Nanobody substitutions against BssR

The target is BssR, a biofilm formation regulatory protein from Enterobacteriaceae. The site considered here is mostly helical and mixes charged side chains with nonpolar ones.

Target sequence: MTVDELTHCLLDKLVDARADLAIYIQMRKAKGYMSVSENDQLREHFFDLAREIRDNGVQLNTLQDADTRGALYRAEEAISSVAVCLLSGRQDCPTYIAVNVEKLERAFNVLNFSIKYLCEHVPLAEI

Starting nanobody (VHH) sequence: QLQLQESGPGLVKPSETLSLTCTVSGGSVSDRYIIWSWIRQPPGKGLEWIGHIFLGDDTNYNPSLENRVTISVDTSKNQFSLKLSSVTAADTAVYYCARLDITEYRSPDGDYRGQGTLVTVSS

Computed backbone of the complex, before any changes:
Amino acid sequence: MTVDELTHCLLDKLVDARADLAIYIQMRKAKGYMSVSENDQLREHFFDLAREIRDNGVQLNTLQDADTRGALYRAEEAISSVAVCLLSGRQDCPTYIAVNVEKLERAFNVLNFSIKYLCEHVPLAEI
Amino acid sequence: QLQLQESGPGLVKPSETLSLTCTVSGGSVSDRYIIWSWIRQPPGKGLEWIGHIFLGDDTNYNPSLENRVTISVDTSKNQFSLKLSSVTAADTAVYYCARLDITEYRSPDGDYRGQGTLVTVSS
């Protein structure tokens, strides 16, 4: 897989993650509750995506544009911050899933800006 | 070799502030991939997650404690700390500091934990 193909693959996953986070924030603001299972699935998804970006760090560092590399790493940091936010609380009780919606909104904004930059600056590659 | 060492007073009076410090050796408290956590175990009960700090200033707290808890980092001493205000007898527990490496998914209890320090809240 070329670095351009890898970057597009990661960008598609970041777009999906952004959609999932937007839904989570909307549901939290509307109802104040998410099931433990739904919370844990989002957390695992975000940790897995963050790990995938980190595991590809050597290849991603071959991207010539430093701002593109920076956007990927800011996206990884935002994704990690969401997953860490979703680690809180006791395992036995849904009320222990601490959710700071304002922190999630800030992470969403960082993720969104990073995605917009990547969409504008990553060359289109036909796979 | 990574080591975590809790320190602080073992006896705290009711209504006062419990203050603990975790000294990190063999790693950096500023590591961008590490979550630094505080956990406690009241006598005869299970582990209770208190909160954690990520990236030096990104904190999350147990909702049942969040109005009384502060977790902070001192990078110059390679330490992170817990302050729990307005303590009662219910806050008597063994307190642990803990480390979770987010590059390897782990439970909220952390993947490495200190020896623990007993804090008794009593007159």
């Amino acid at each position: 897989m070329t670095v351009d193909e890898l970057t597009h693959c990661l960008l598609d996953k970041l777009v999906d993650a952004r959609a999932d986070l937007a839904i989570y924030i909307q549901m939290r603001k509307a109802k104040g509750y998410m099931s433990v299972s739904e919370n844990d699935q989002l957390r695992e998804h975000f940790f897995d995506l963050a790990r995938e970006i980190r595991d590809n760090g050597v290849q991603l560092n071959t991207l010539q544009d430093a701002d593109t590399r920076g956007a990927l790493y800011r996206a990884e940091e935002a994704i990690s911050s969401v997953a860490v936010c979703l680690l809180s609380g006791r395992q036995d009780c849904p009320t222990y899933i601490a959710v700071n919606v304002e922190k999630l909104e800030r992470a969403f904004n960082v993720l969104n800006f990073s995605i917009k930059y990547l969409c504008e600056h990553v060359p289109l590659a036909e796979i | 070799q990574l080591q975590l060492q809790e320190s602080g007073p073992g006896l705290v009076k009711p209504s006062e502030t419990l203050s603990l410090t975790c000294t990190v050796s063999g790693g950096s408290v500023s590591d961008r991939y590490i979550i630094w956590s505080w956990i406690r175990q009241p006598p005869g009960k299970g582990l209770e997650w208190i909160g954690h700090i990520f990236l030096g200033d990104d904190t999350n707290y147990n909702p049942s404690l969040e109005n009384r808890v502060t977790i902070s980092v001192d990078t110059s001493k390679n330490q992170f700390s817990l302050k729990l205000s307005s303590v009662t007898a219910a806050d008597t527990a063994v307190y642990y500091c803990a480390r979770l490496d987010i590059t390897e998914y782990r439970s909220p209890d952390g993947d490495y934990r200190g020896q623990g320090t007993l804090v008794t809240v009593s007159s």

Numbering is sequential along each chain and follows no antibody scheme. Every structure and outcome here is computed, not measured. Each mutant is made from the running best, initially the starting nanobody, whose position on BssR is too uncertain for any contacts to be assigned.

1. Is the mutant with I to H at position 35, in CDR1, a stronger or weaker binder than the running best? Weaker, by prediction. A polar ring replaces a hydrocarbon side chain, but the mutant has no reliable placement to show why that matters.

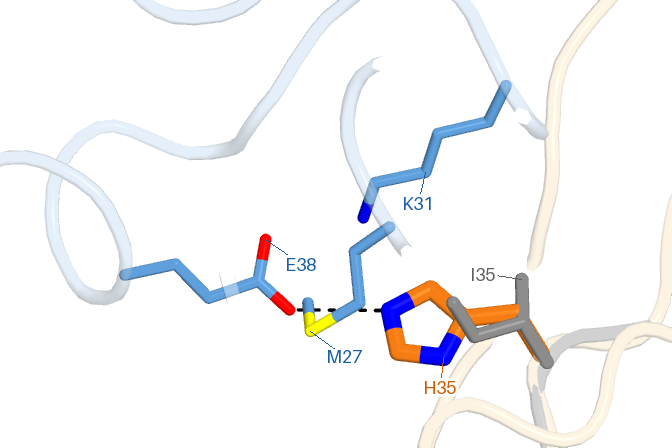
I to H at position 35, overlaid near target M27, K31 and E38, with the old side chain gray, the new one orange and target residues blue. Throughout, dashed lines are the polar contacts of just the one model drawn; the text goes by what most predictions agree on, which may be fewer bonds.

2. Is R to I at position 106, in CDR3, a good or bad idea for binding? A bad idea; predicted binding drops. The lost positive charge may matter, though the complex remains too uncertain to name a partner for it.

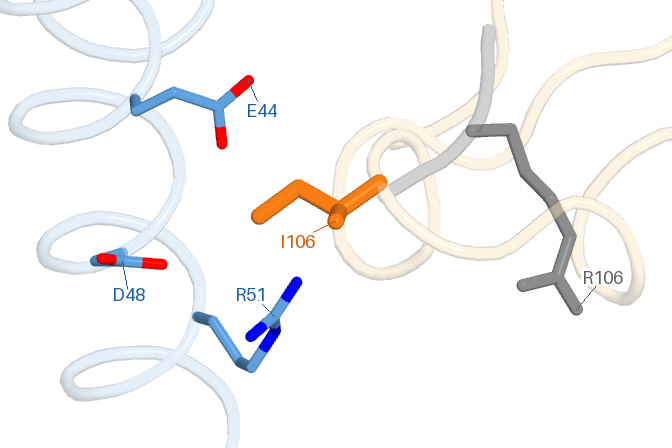
R to I at position 106, with target E44, D48 and R51.

3. Would N to Q at position 60, in CDR2, plus Y to F at position 105, in CDR3, make the nanobody bind any differently? Yes, it is expected to bind more weakly. One substitution lengthens an amide side chain and the other removes a hydroxyl. No dependable contacts reveal which does the harm.

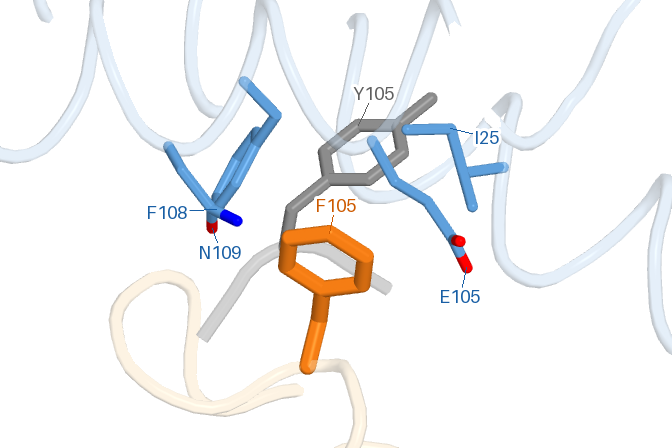
Y to F at position 105, overlaid near target I25, E105, F108 and N109.

4. Does D to I at position 58, in CDR2, give a stronger or weaker binder? A weaker one, as modelled. The placement is still unresolved, so a need for the negative charge is only a guess from this mutant.

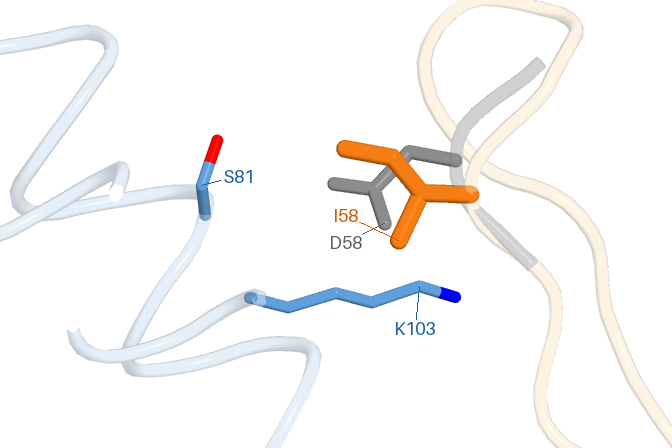
D to I at position 58, with target S81 and K103.

5. What about L to H at position 100, in CDR3: good idea or bad? Bad; computed binding falls. The position may prefer a nonpolar side chain, but there is no trustworthy interface to confirm it.

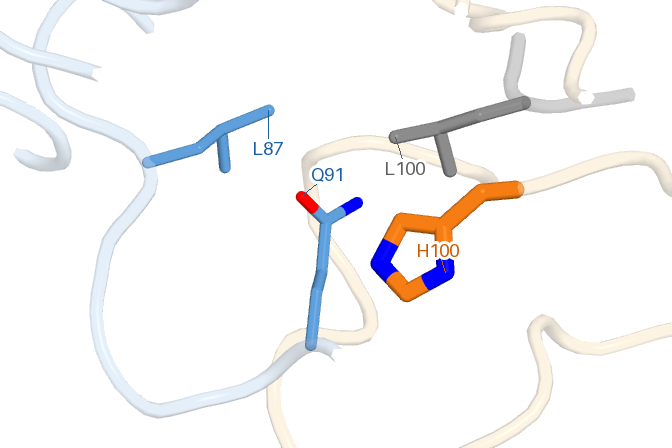
L to H at position 100, with target L87 and Q91.

6. Would I to W at position 35, together with F to S at position 54 in CDR2, change binding? Yes, it is predicted to weaken. One position gains much bulk while the other loses an aromatic ring, and the uncertain complex cannot separate the two effects.

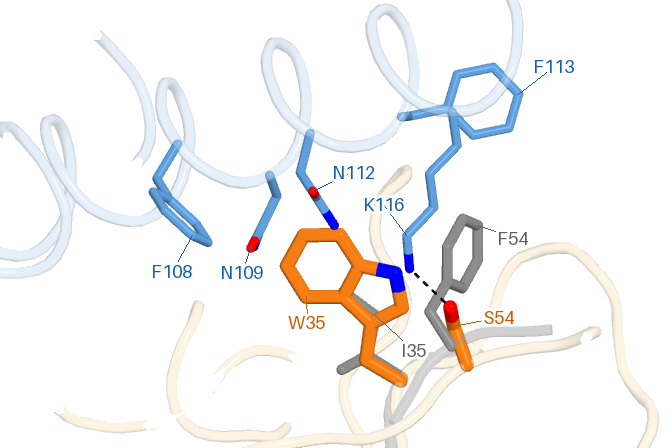
I to W at position 35 and F to S at position 54, overlaid near target F108, N112 and F113.

7. With N to W at position 60 and I to T at position 102, in CDR3, is the binder stronger or weaker? Weaker in the prediction, again with no reliable contacts to explain it. The starting nanobody remains the running best.

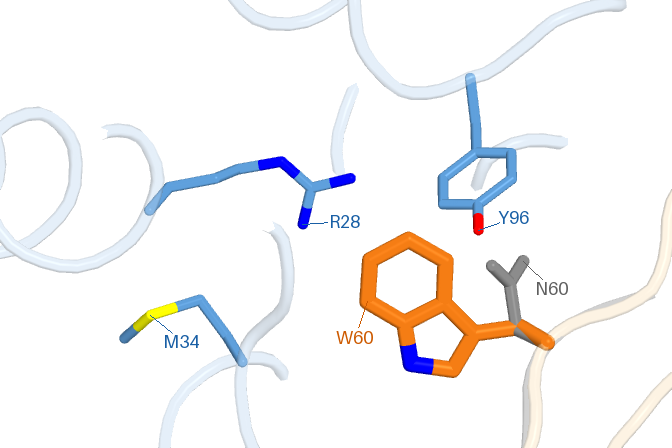
N to W at position 60, overlaid near target R28, M34 and Y96.

8. Are Y to N at position 33 and I to V at position 35, both in CDR1, a good or bad idea? A good idea; predicted affinity rises, and both enter the running best. The nanobody now has a defined placement, with its V35 against target V84 and its N33 just grazing target R54. Smaller side chains may let CDR1 settle against the helices, though neither substitution can be credited alone.

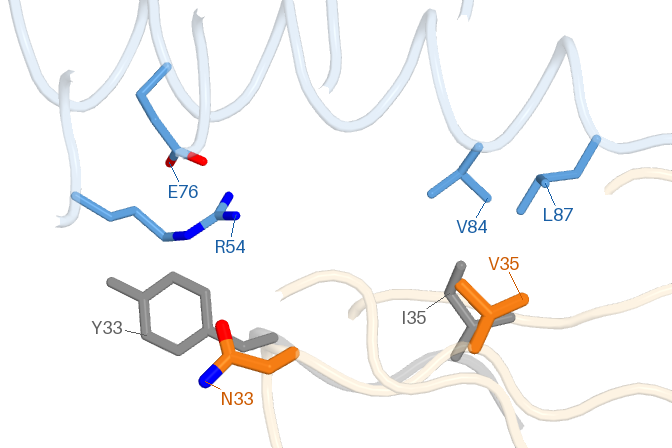
Y to N at position 33 and I to V at position 35, with target R54, E76, V84 and L87.

9. In CDR3, binder T103 rests against target R54. Binder Y105 hydrogen bonds to target R43 and E44, lies against E44 and F47, and has a backbone hydrogen bond with R51. Would T to Q at position 103 plus Y to L at position 105 alter binding? Yes, modelled binding is weaker, and the placement becomes uncertain. Leucine lacks tyrosine's ring and hydroxyl, a plausible cause, although the longer glutamine may contribute.

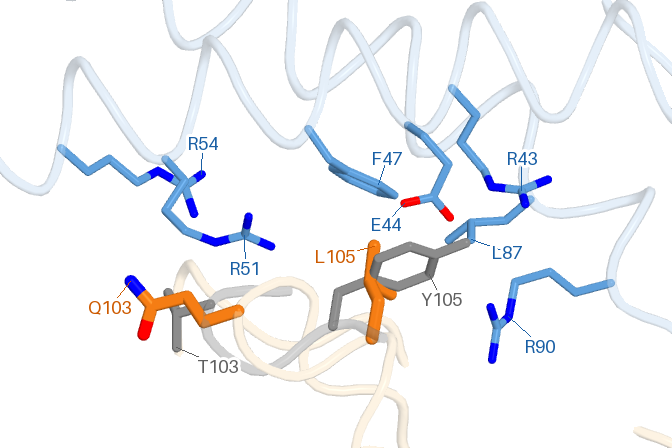
T to Q at position 103 and Y to L at position 105, with target R43, E44, F47, R51 and R54.

10. Binder F54 lies against target S80 and V84, and binder N60 against target C85. Do F to L at position 54 and N to I at position 60 make a stronger or weaker binder? Far weaker, by prediction, with no settled placement. Leucine may cover the helix less well than a flat ring does, and branched isoleucine may fit poorly where the amide sits.

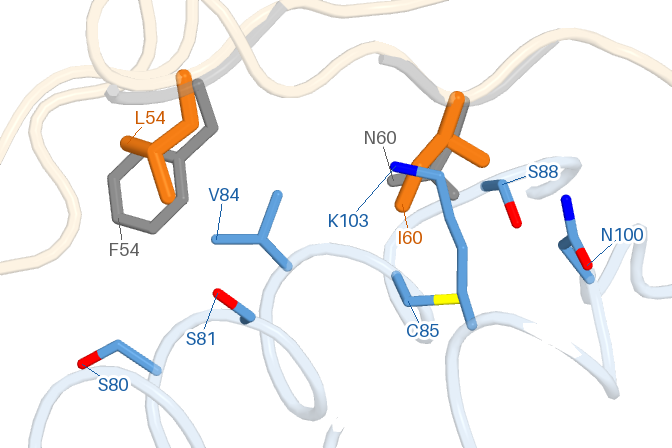
F to L at position 54 and N to I at position 60, overlaid near target S80, V84, C85 and K103.

11. Binder V35 touches target V84, and binder I102 touches target F47. Is pairing V to W at position 35 with I to E at position 102 a good or bad idea? A bad one; computed binding drops sharply and the interface is no longer defined. Tryptophan probably crowds a snug contact, while glutamate brings a charge to a nonpolar one. Either could account for the loss.

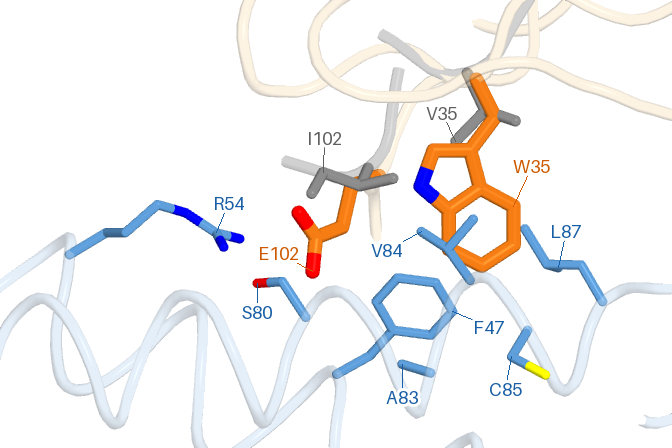
V to W at position 35 and I to E at position 102, overlaid near target F47, V84 and L87.

12. Binder T59, in CDR2, has a backbone hydrogen bond with target K103, while binder R106 only brushes target E44. Would T to R at position 59 and R to S at position 106 make any difference? Yes, weaker binding is expected, and the placement is unreliable. The mutant adds positive charge near a lysine and removes it near a glutamate, so both substitutions may worsen the charge match.

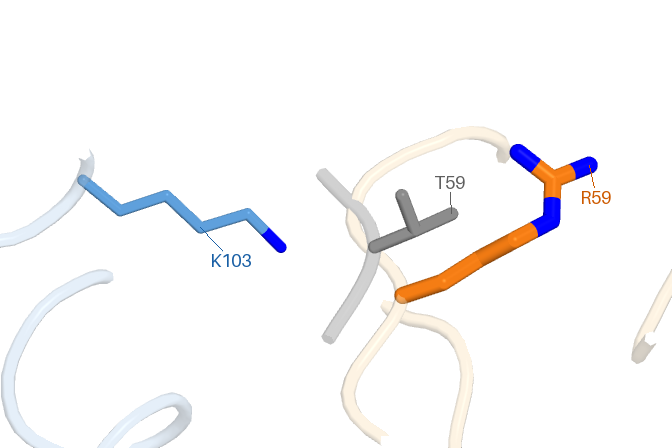
T to R at position 59, with target K103.

13. Binder D58 forms a salt bridge with target K103, and binder Y105 engages target R43, E44, F47 and R51. Is the mutant with D to Q at position 58 and Y to T at position 105 stronger or weaker? Much weaker, as modelled, and its contacts cannot be assigned. Neutral glutamine cannot keep the salt bridge, and threonine is probably too short to replace tyrosine, so two anchors may go at once.

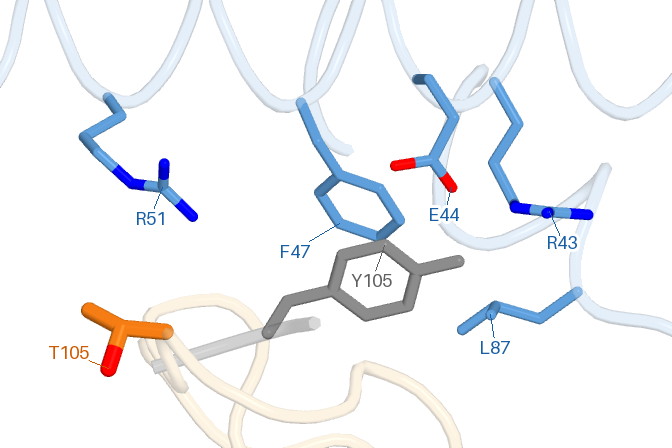
Y to T at position 105, overlaid near target R43, E44, F47 and R51.

14. Binder N60 sits against target C85. Is N to V at position 60, on its own, a good or bad idea? Bad; predicted binding declines and the placement is in doubt. Glutamine, tryptophan and isoleucine here also appear in losing mutants, but valine isolates the position. It seems to need asparagine's particular combination of short length and polarity.

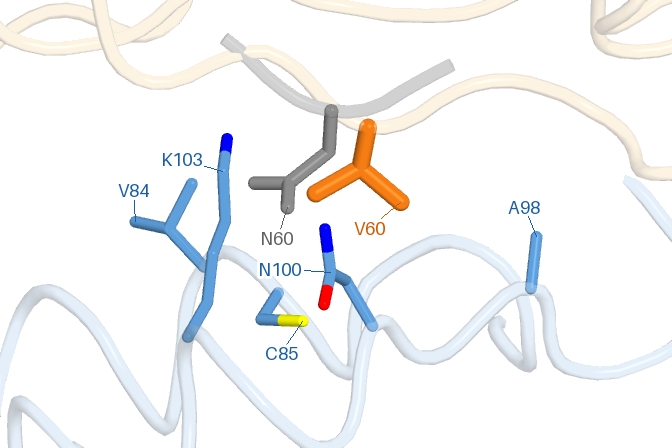
N to V at position 60, with target V84, C85 and K103.

15. Binder T103 leans on target R54, while binder D111, also in CDR3, has no consistent target contact. Would T to N at position 103 with D to Y at position 111 change how the nanobody binds? Yes, it is predicted to bind more strongly, and both substitutions are carried forward. Binder N103 hydrogen bonds to target R54 and has a backbone hydrogen bond with target R51, while binder Y111 just reaches target D92. Elsewhere, binder R106 gains a salt bridge to target D48, and binder V35 meets target L87. Binder W49 and L55 lose touch with target S88 and E77 respectively, and binder Y105 loses its hydrogen bond to target R43. The new polar contacts plausibly outweigh these losses, but each substitution's share is unknown.

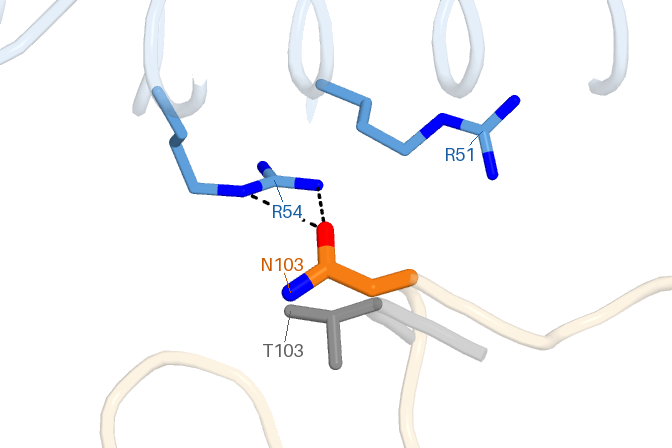
T to N at position 103, with target R51 and R54.

16. In the running best, binder N33 now hydrogen bonds to target R54. Does N to I at position 33 give a stronger or weaker binder? A far stronger one, by prediction, and it becomes the running best. Binder I33 nestles against target R54, binder L55 regains target E77, and binder V35 loses target L87. Arginine has a hydrocarbon stem as well as a charged tip, and with binder N103 already supplying a hydrogen bond, nonpolar contact may be worth more than another polar partner.

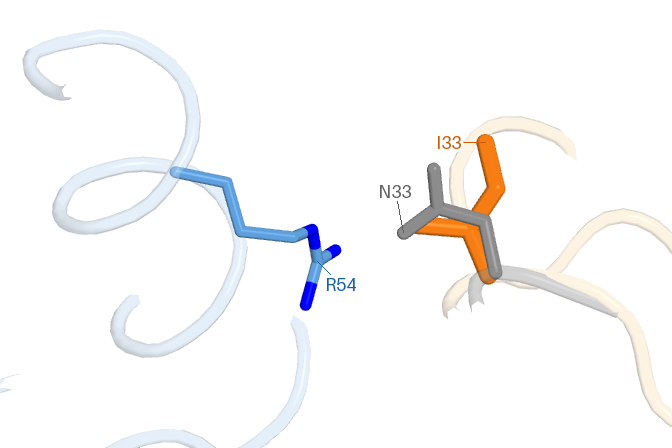
N to I at position 33, with target R54.

17. Binder L100 contacts target L87, and binder I102 contacts target F47. Are L to A at position 100 and I to K at position 102 a good or bad idea? A bad idea; computed binding falls steeply, no dependable placement remains, and neither substitution is kept. Alanine likely leaves a gap and lysine puts charge on a hydrophobic contact, though their separate costs are unknown.

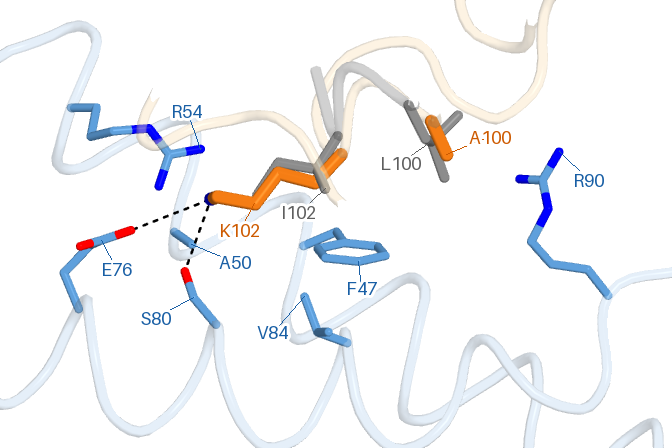
L to A at position 100 and I to K at position 102, overlaid near target F47, R54 and V84.

The best design overall is mutant 16, which has a confidently modelled interface and is predicted to bind far better than the start. Its net substitutions are Y to I at position 33, I to V at position 35, T to N at position 103 and D to Y at position 111.

Its sequence: QLQLQESGPGLVKPSETLSLTCTVSGGSVSDRIIVWSWIRQPPGKGLEWIGHIFLGDDTNYNPSLENRVTISVDTSKNQFSLKLSSVTAADTAVYYCARLDINEYRSPDGYYRGQGTLVTVSS

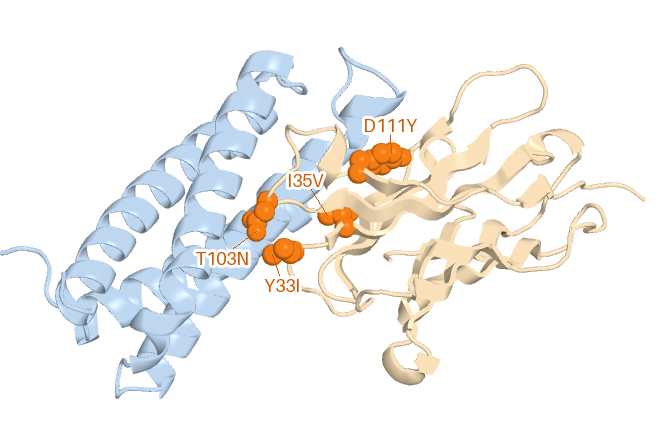
The whole final complex, with the target pale blue, the binder pale orange and side chains that differ from the start as orange spheres.

The predictions favor a nonpolar core. Binder V35, H52 and F54 gather on target V84, while binder L100 meets target L87, and binder I102 and Y105 cover target F47. The preferred side chains are compact at binder position 35, aromatic at 54, aliphatic at 100 and 102, and tyrosine at 105, although much of this evidence comes from paired substitutions. Target R54 appears best served by nonpolar contact from binder I33, the clearest single gain, alongside a hydrogen bond from binder N103.

Around that core, the predictions favor complementary charges. Binder R32 pairs with target E76 and E77, binder R106 with target E44 and D48, and binder D58 with target K103, which also hydrogen bonds to binder T59 and N60.

On the binder, the predictions argue against histidine or tryptophan at position 35, replacing the asparagine at 60, removing the charge at 58 or 106, losing the ring at 54 or 105, and placing small, polar or charged side chains at 100 and 102.